Researcher: The target is a methyl-accepting transducer domain-containing protein from Bacillota: MRASSQELAAISKESADIAKTAFLDVSKTTQILELINHIAQQTNLLGLNAAIESARAGEHGRGFSVVASEVRKLAIESKNSTEKIKEFINKFQVSIESVRKNVEQSAIITQEQANATQGIAEMLENIQMIGQKLSEEGKKSIR

The starting design is a 76-residue minibinder: MLKKIAKILNDHDKASKKLQKAVDDKDLKDARKAAKDILKAFVKAFKLLEDNMKDPDDIKKEAKKMIKKAKKVINS

Folding the sequences together gives this model.
């Protein structure tokens, strides 16, 4: 019983460490998403400028119009993709935090149970000592 | 991770300046080359994302999708 409480405490600490590592991974992922969003915004603006210049060039600008369109399309799709990934990350963070809180609460309850068990063990030791003294007193009274 | 992000930002910035110059010079061949270099910077960014997220699979699938789309344009 006390060994089981120690095992649960160890599992709780390991779970907290895993949650910390997961939060660090989310932080790195968020930095990469910010990079993608930043270059998508700059690429979209650059594509718009290229599209404007292609319109000013008339028929000679048709090749530039294709380049502008493809660049902007990828930039827009990349930004949409980062939004989807942010949504997945938010769900992941909520799940990690929920697991962390549940493990922490279980560790608290386990520690309270261990303390109560130790208290009971101490009371049993005292009862055994009183019983031994009573038995010794009874023996003296018979002989 | 900051060094890898900075490298990709630098690659994108260089390619963006080349595209702007090619547009200004009306050099379609250089514009296409610069555009391909811009798309390669996106591929590097999504690959960094894919490598950083071993789980969950949903993030990996989205990153792989964007890498595939960018490579299709690069190779066209």
């Amino acid at each position: 019983m006390r060994a089981s409480s120690q095992e649960l405490a160890a599992i709780s600490k390991e779970s907290a460490d895993i949650a910390k590592t997961a939060f660090l991974d989310v932080s790195k992922t968020t930095q990469i998403l910010e990079l993608i969003n930043h270059i998508a915004q700059q690429t979209n603006l650059l594509g718009l400028n290229a599209a404007i210049e292609s319109a000013r060039a008339g028929e000679h600008g048709r090749g530039f119009s294709v380049v502008a369109s493809e660049v902007r399309k990828l930039a827009i799709e990349s930004k949409n993709s980062t939004e989807k990934i942010k949504e997945f990350i938010n769900k992941f963070q909520v799940s990690i935090e929920s697991v962390r809180k549940n493990v922490e609460q279980s560790a608290i309850i386990t520690q309270e149970q261990a303390n109560a068990t130790q208290g009971i063990a101490e009371m049993l030791e005292n009862i055994q000592m009183i019983g031994q003294k009573l038995s010794e007193e009874g023996k003296k009274s018979i002989r | 991770m900051l060094k890898k992000i900075a490298k990709i930002l630098n690659d994108h910035d260089k390619a963006s300046k080349k595209l702007q110059k090619a547009v200004d010079d009306k050099d379609l061949k250089d514009a296409r080359k610069a555009a391909k270099d811009i798309l390669k910077a996106f591929v590097k960014a999504f690959k960094l994302l894919e490598d950083n997220m071993k789980d969950p699979d949903d993030i990996k699938k989205e990153a792989k999708k964007m890498i595939k789309k960018a490579k299709k344009v690069i190779n066209s």

Where do they meet?

Modeller: The binder's three helices lie along two helical stretches of the target, roughly Asp25 to Glu53 and Gly63 to Phe92, which mix hydrophobic and polar side chains. Every structure and binding outcome here is computed, not measured. Each variant is compared with the parent, the best design so far.

Researcher: Is a binder with methionine in place of Arg32, phenylalanine in place of Leu49 and aspartate in place of Met53 an upgrade?

Modeller: No, a predicted downgrade, with no reliable placement. Leu49 sits against target Thr29, Ile32 and Leu33, and Met53 against Thr29, while Arg32 is peripheral. Extra bulk or charge may not suit that patch.

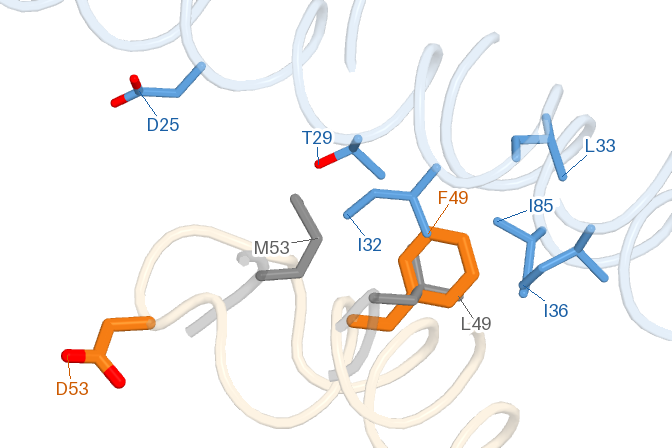
Phenylalanine in place of Leu49 and aspartate in place of Met53 near target Thr29 and Ile32, with old side chains gray, new ones orange and target residues blue. In every panel, a dashed line is a polar contact in that particular model; the text goes by what most predictions agree on, which may be fewer bonds.

Researcher: Are phenylalanine in place of Ala35, serine in place of Phe42 and isoleucine in place of Ala45 likely to hurt?

Modeller: Yes, predicted binding is far worse, and the pose is uncertain. Phe42 bridges both target stretches, touching Ile39, Ala40, Thr43, Leu74 and Ser78. Serine probably leaves a cavity, though replacing either alanine could also cause crowding.

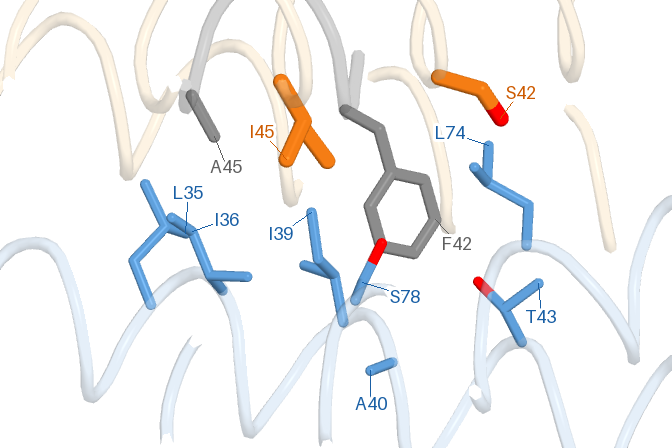
Serine in place of Phe42 and isoleucine in place of Ala45, laid onto the parent's pose near target Ile36, Ile39 and Leu74.

Researcher: Is the binder worse with threonine in place of His12 and methionine in place of Glu62?

Modeller: Yes, it is expected to bind worse, with no dependable pose. His12 hydrogen-bonds to target Thr43 and the Ile39 backbone, and Glu62 to target Ser81. Threonine may be too short, and methionine is a poor hydrogen-bond partner.

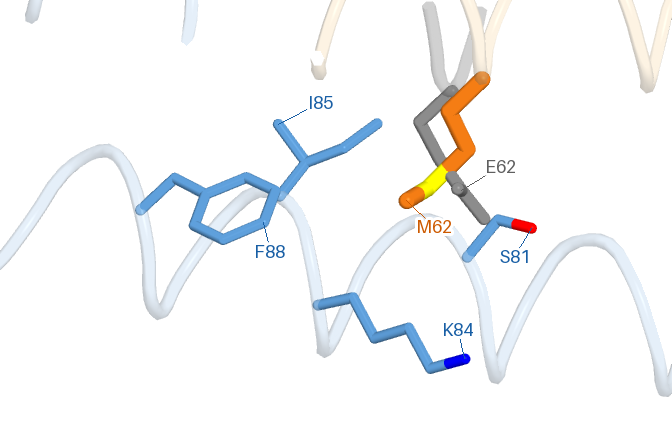
Methionine in place of Glu62, near target Ser81 and Ile85.

Researcher: How do aspartate in place of Leu28 and serine in place of Asp58 affect affinity?

Modeller: The predicted effect is about null, so the parent stays. Position 28 loses target Phe64 but keeps Gly63, and position 58 still meets target Phe88. Both positions seem tolerant of these swaps.

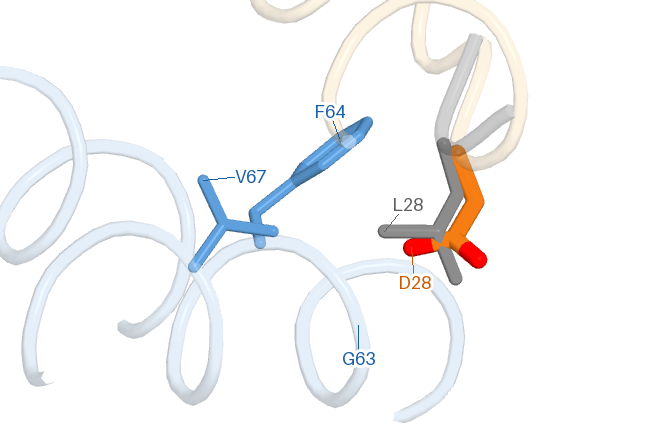
Aspartate in place of Leu28, near target Gly63 and Phe64.

Researcher: Are valine in place of Ile38, valine in place of Leu49 and glutamine in place of Met66 an upgrade?

Modeller: Yes, a large predicted upgrade, and this becomes the parent. Val38 settles against target Thr43, while Val49 keeps only target Ile32. Gln66 retains target Glu77 and Ser81, its amide adding a hydrogen bond to the serine. Binder Gln20 also gains one to target Asn49. No single swap can take the credit.

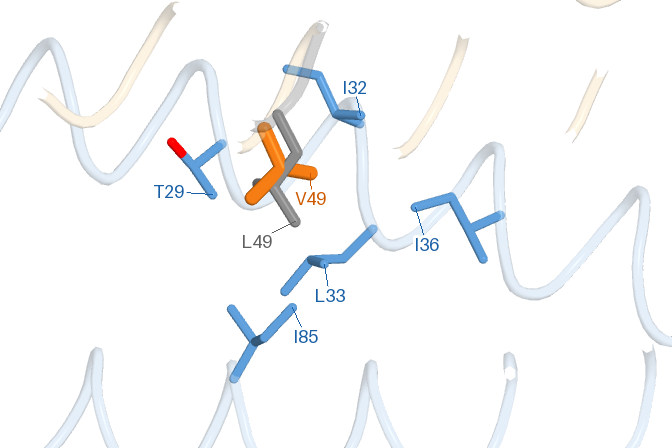
Valine in place of Leu49, near target Thr29, Ile32 and Leu33.

Researcher: Would phenylalanine in place of Ile5, phenylalanine in place of Leu48 and glutamine in place of Glu62 hurt?

Modeller: Yes, the predicted harm is large, with no convincing pose. Ile5 and Leu48 both touch target Ile32, where two rings may not fit. Glutamine also removes a negative charge beside target Lys84.

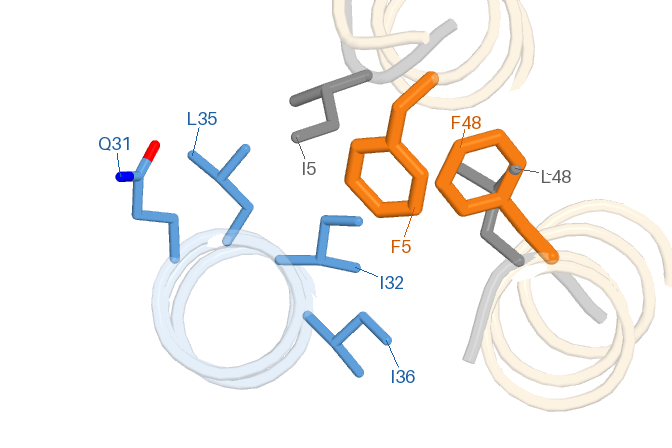
Phenylalanine in place of both Ile5 and Leu48, near target Ile32 and Leu35.

Researcher: Is binding worse with arginine in place of Val23, lysine in place of Arg32 and asparagine in place of Gln66?

Modeller: Yes, modelled binding is worse. Position 23 loses target Glu53 and Phe64, and the shorter Asn66 keeps its hydrogen bond but loses its packing. Binder Gln20's hydrogen bond and Lys26's salt bridge to target Glu53 also disappear. These losses probably outweigh Lys32 reaching target Val67.

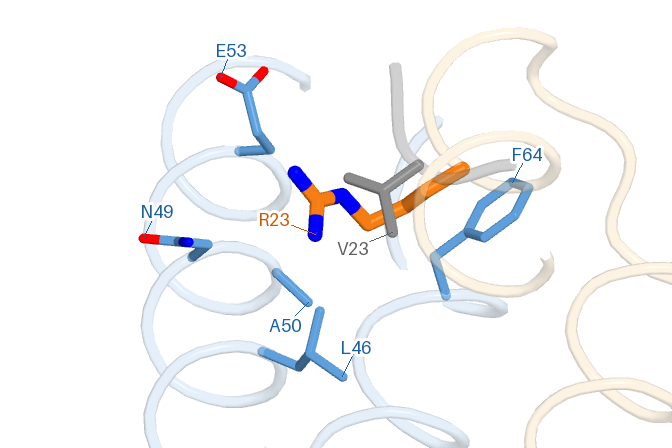
Arginine in place of Val23, near target Ala50, Glu53 and Phe64.

Researcher: Is the effect of alanine in place of Leu39 and glutamate in place of Asp58 positive, negative or null?

Modeller: Positive for predicted affinity, so both carry forward. Ala39 only grazes target Leu74, which leucine rested against, and Glu58 loses target Phe88. The contacts don't explain the gain.

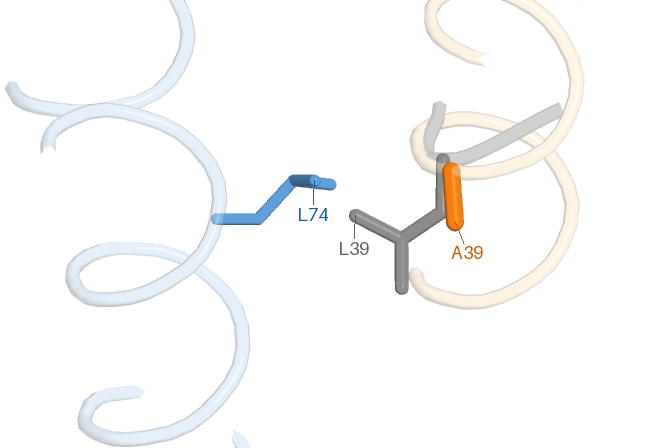
Alanine in place of Leu39, near target Leu74.

Researcher: Do leucine in place of Ala22, isoleucine in place of Leu48 and arginine in place of Lys60 make an upgrade?

Modeller: No, a large predicted downgrade. Leu22 finds no stable partner, Ile48 still touches target Ile32, and position 60 loses target Phe92. These modest changes leave the size of the drop unexplained.

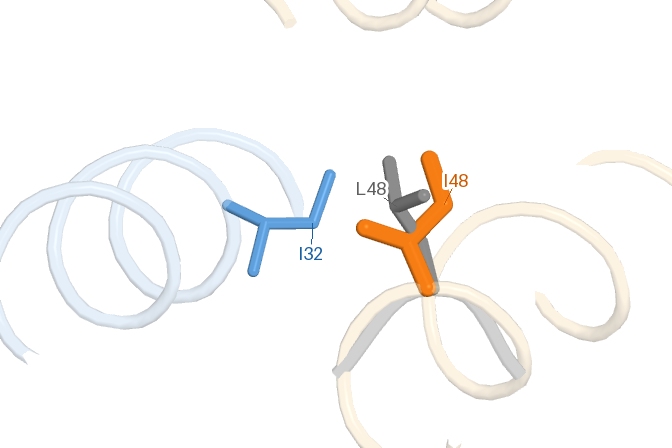
Isoleucine in place of Leu48, near target Ile32.

Researcher: Should asparagine in place of His12, tyrosine in place of Leu28 and glutamine in place of Met53 harm the interaction?

Modeller: Yes, it is predicted to suffer greatly. Asn12 trades histidine's two hydrogen bonds for one to target Gln42. Tyr28 exchanges target Phe64 for Val67, and Gln53 gives up target Phe88 and Ile89 for a hydrogen bond to Thr29. The new contacts apparently fail to compensate.

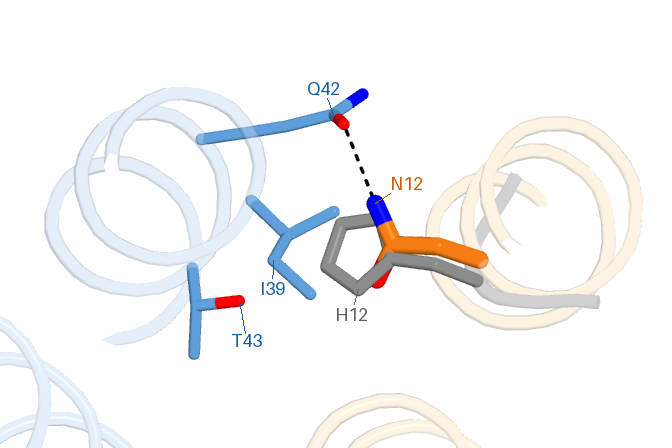
Asparagine in place of His12, near target Ile39, Gln42 and Thr43.

Researcher: Is the variant with histidine in place of Gln20, glutamate in place of Asp55 and asparagine in place of Ala70 worse?

Modeller: No, predicted binding is about the same, and the parent stays. Position 20 loses its hydrogen bond to target Asn49, perhaps offset by Glu55 meeting target Phe92 and Asn70 meeting target Leu74.

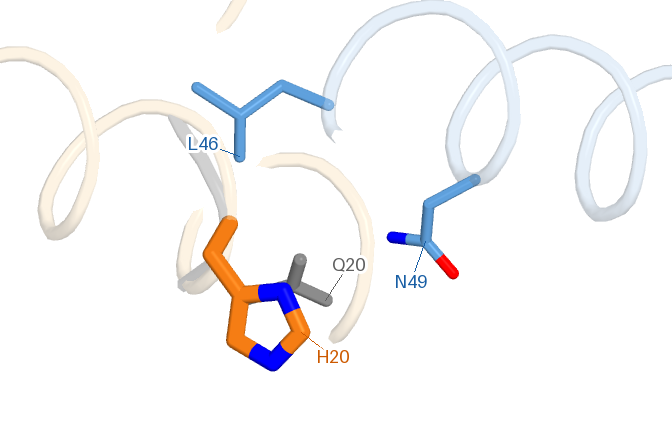
Histidine in place of Gln20, near target Leu46 and Asn49.

Researcher: What effect do tyrosine in place of Ile5, isoleucine in place of Gln66 and valine in place of Ile67 have?

Modeller: A negative one on computed affinity. Tyr5 keeps target Leu35 but loses Gln31 and Ile32, suggesting that a ring fits poorly. Neither Ile66 nor Val67 holds a consistent target contact, so they may contribute too.

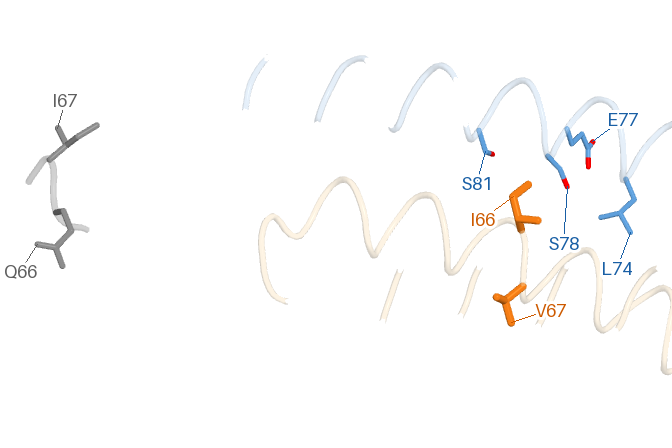
Isoleucine in place of Gln66 and valine in place of Ile67 near target Glu77 and Ser81, with the parent laid onto the new pose.

Researcher: Are leucine in place of Phe42 and glutamine in place of Glu62 an upgrade?

Modeller: No, a steep predicted downgrade, without a trustworthy pose. Leucine is hydrophobic but may underfill the space between target Ile39 and Leu74. Glu62 lies near target Glu14 in this parent, so neutralizing it looks harmless, yet both variants carrying Gln62 fare badly. Either swap could be responsible.

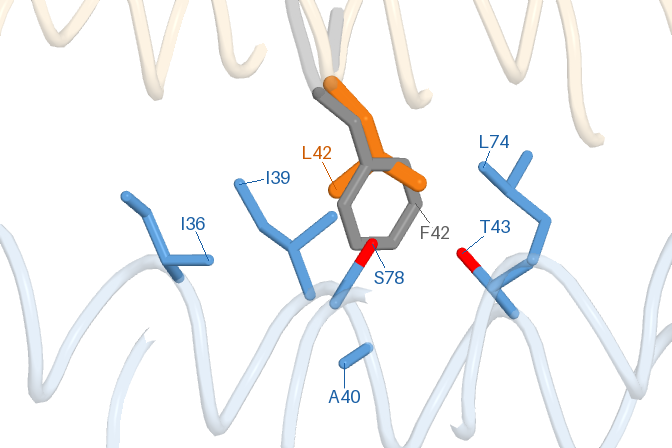
Leucine in place of Phe42, near target Ile39, Thr43 and Leu74.

Researcher: Are phenylalanine in place of Leu19, glycine in place of Asp55 and aspartate in place of Glu58 likely to hurt?

Modeller: No, they are predicted to help, and this becomes the parent. Phe19 keeps target Leu46 and adds Ala50, Val67 and Val71, plausibly filling a hydrophobic gap. Gly55 removes a like charge near target Asp25, and the restored Asp58 regains target Phe88. Any of these could contribute.

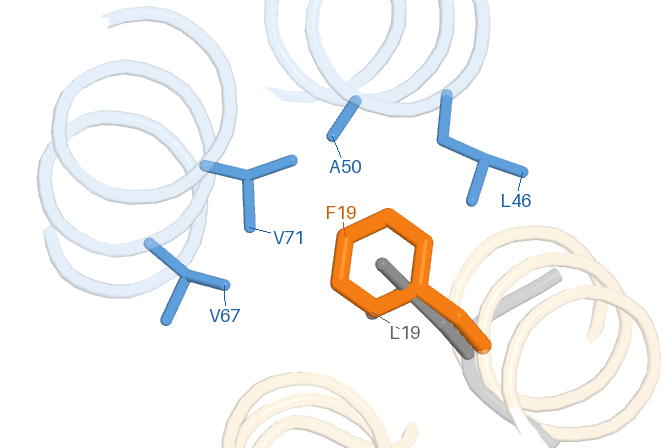
Phenylalanine in place of Leu19, near target Leu46, Ala50, Val67 and Val71.

Researcher: Is the binder worse with glycine in place of Lys26, glutamate in place of Leu28 and asparagine in place of Pro56?

Modeller: No, expected binding is about the same, so the parent remains. Position 26 is marginal either way, Glu28 loses target Phe64, and Asn56 only brushes target Phe92. These outlying contacts appear dispensable.

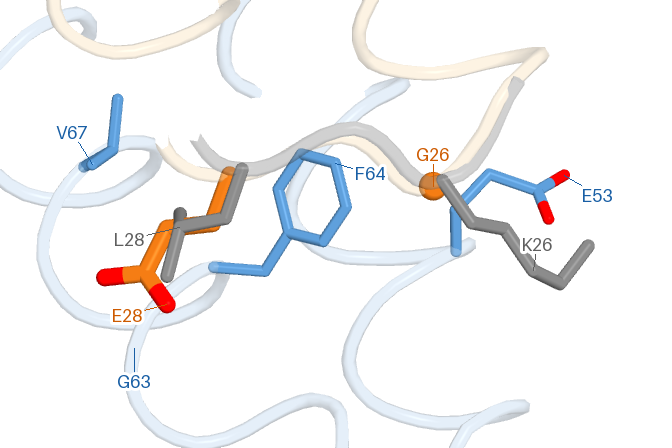
Glutamate in place of Leu28 and glycine in place of Lys26, near target Glu53, Gly63 and Phe64.

Researcher: How does affinity respond to aspartate in place of both Phe42 and Phe46, with tyrosine in place of Ile59?

Modeller: The predicted effect is strongly negative, and the placement is unreliable. Both rings cover target Ile36, while Ile59 meets target Ile85, Phe88 and Ile89. Burying carboxylates on this greasy surface is probably costly, and tyrosine may add crowding.

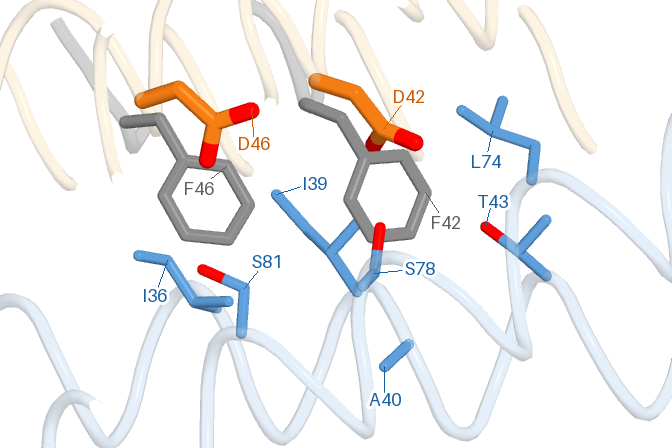
Aspartate in place of both Phe42 and Phe46, near target Ile36, Ile39 and Ser78.

Researcher: Which design comes out best?

Modeller: The one carrying Phe19, Val38, Ala39, Val49, Gly55 and Gln66. It has a confidently modelled interface and is predicted to bind far better than the start: MLKKIAKILNDHDKASKKFQKAVDDKDLKDARKAAKDVAKAFVKAFKLVEDNMKGPDDIKKEAKKQIKKAKKVINS

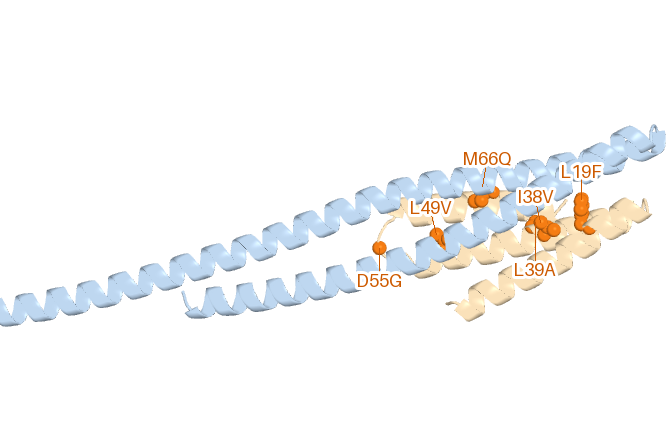
The final complex, with the target pale blue, the binder pale orange and side chains that differ from the start as orange spheres.

Researcher: What does this target want from a binder?

Modeller: The swaps come in groups, so individual roles are inferred. The predictions favor phenylalanines at binder positions 19, 42 and 46, each spanning both target stretches. Aliphatic side chains suit positions 5, 48 and 49 around target Ile32, Val23 by target Ala50, and Ile59 by target Ile85. Among polar residues, they favor His12 bonding to target Thr43, Glu62 to target Ser81, and Gln66 to target Ser78 or Ser81.

Binder position 28 tolerates acidic side chains, and 39 can be small. The predictions argue against shrinking or charging Phe42, shortening His12, putting arginine at 23, or crowding rings around target Ile32.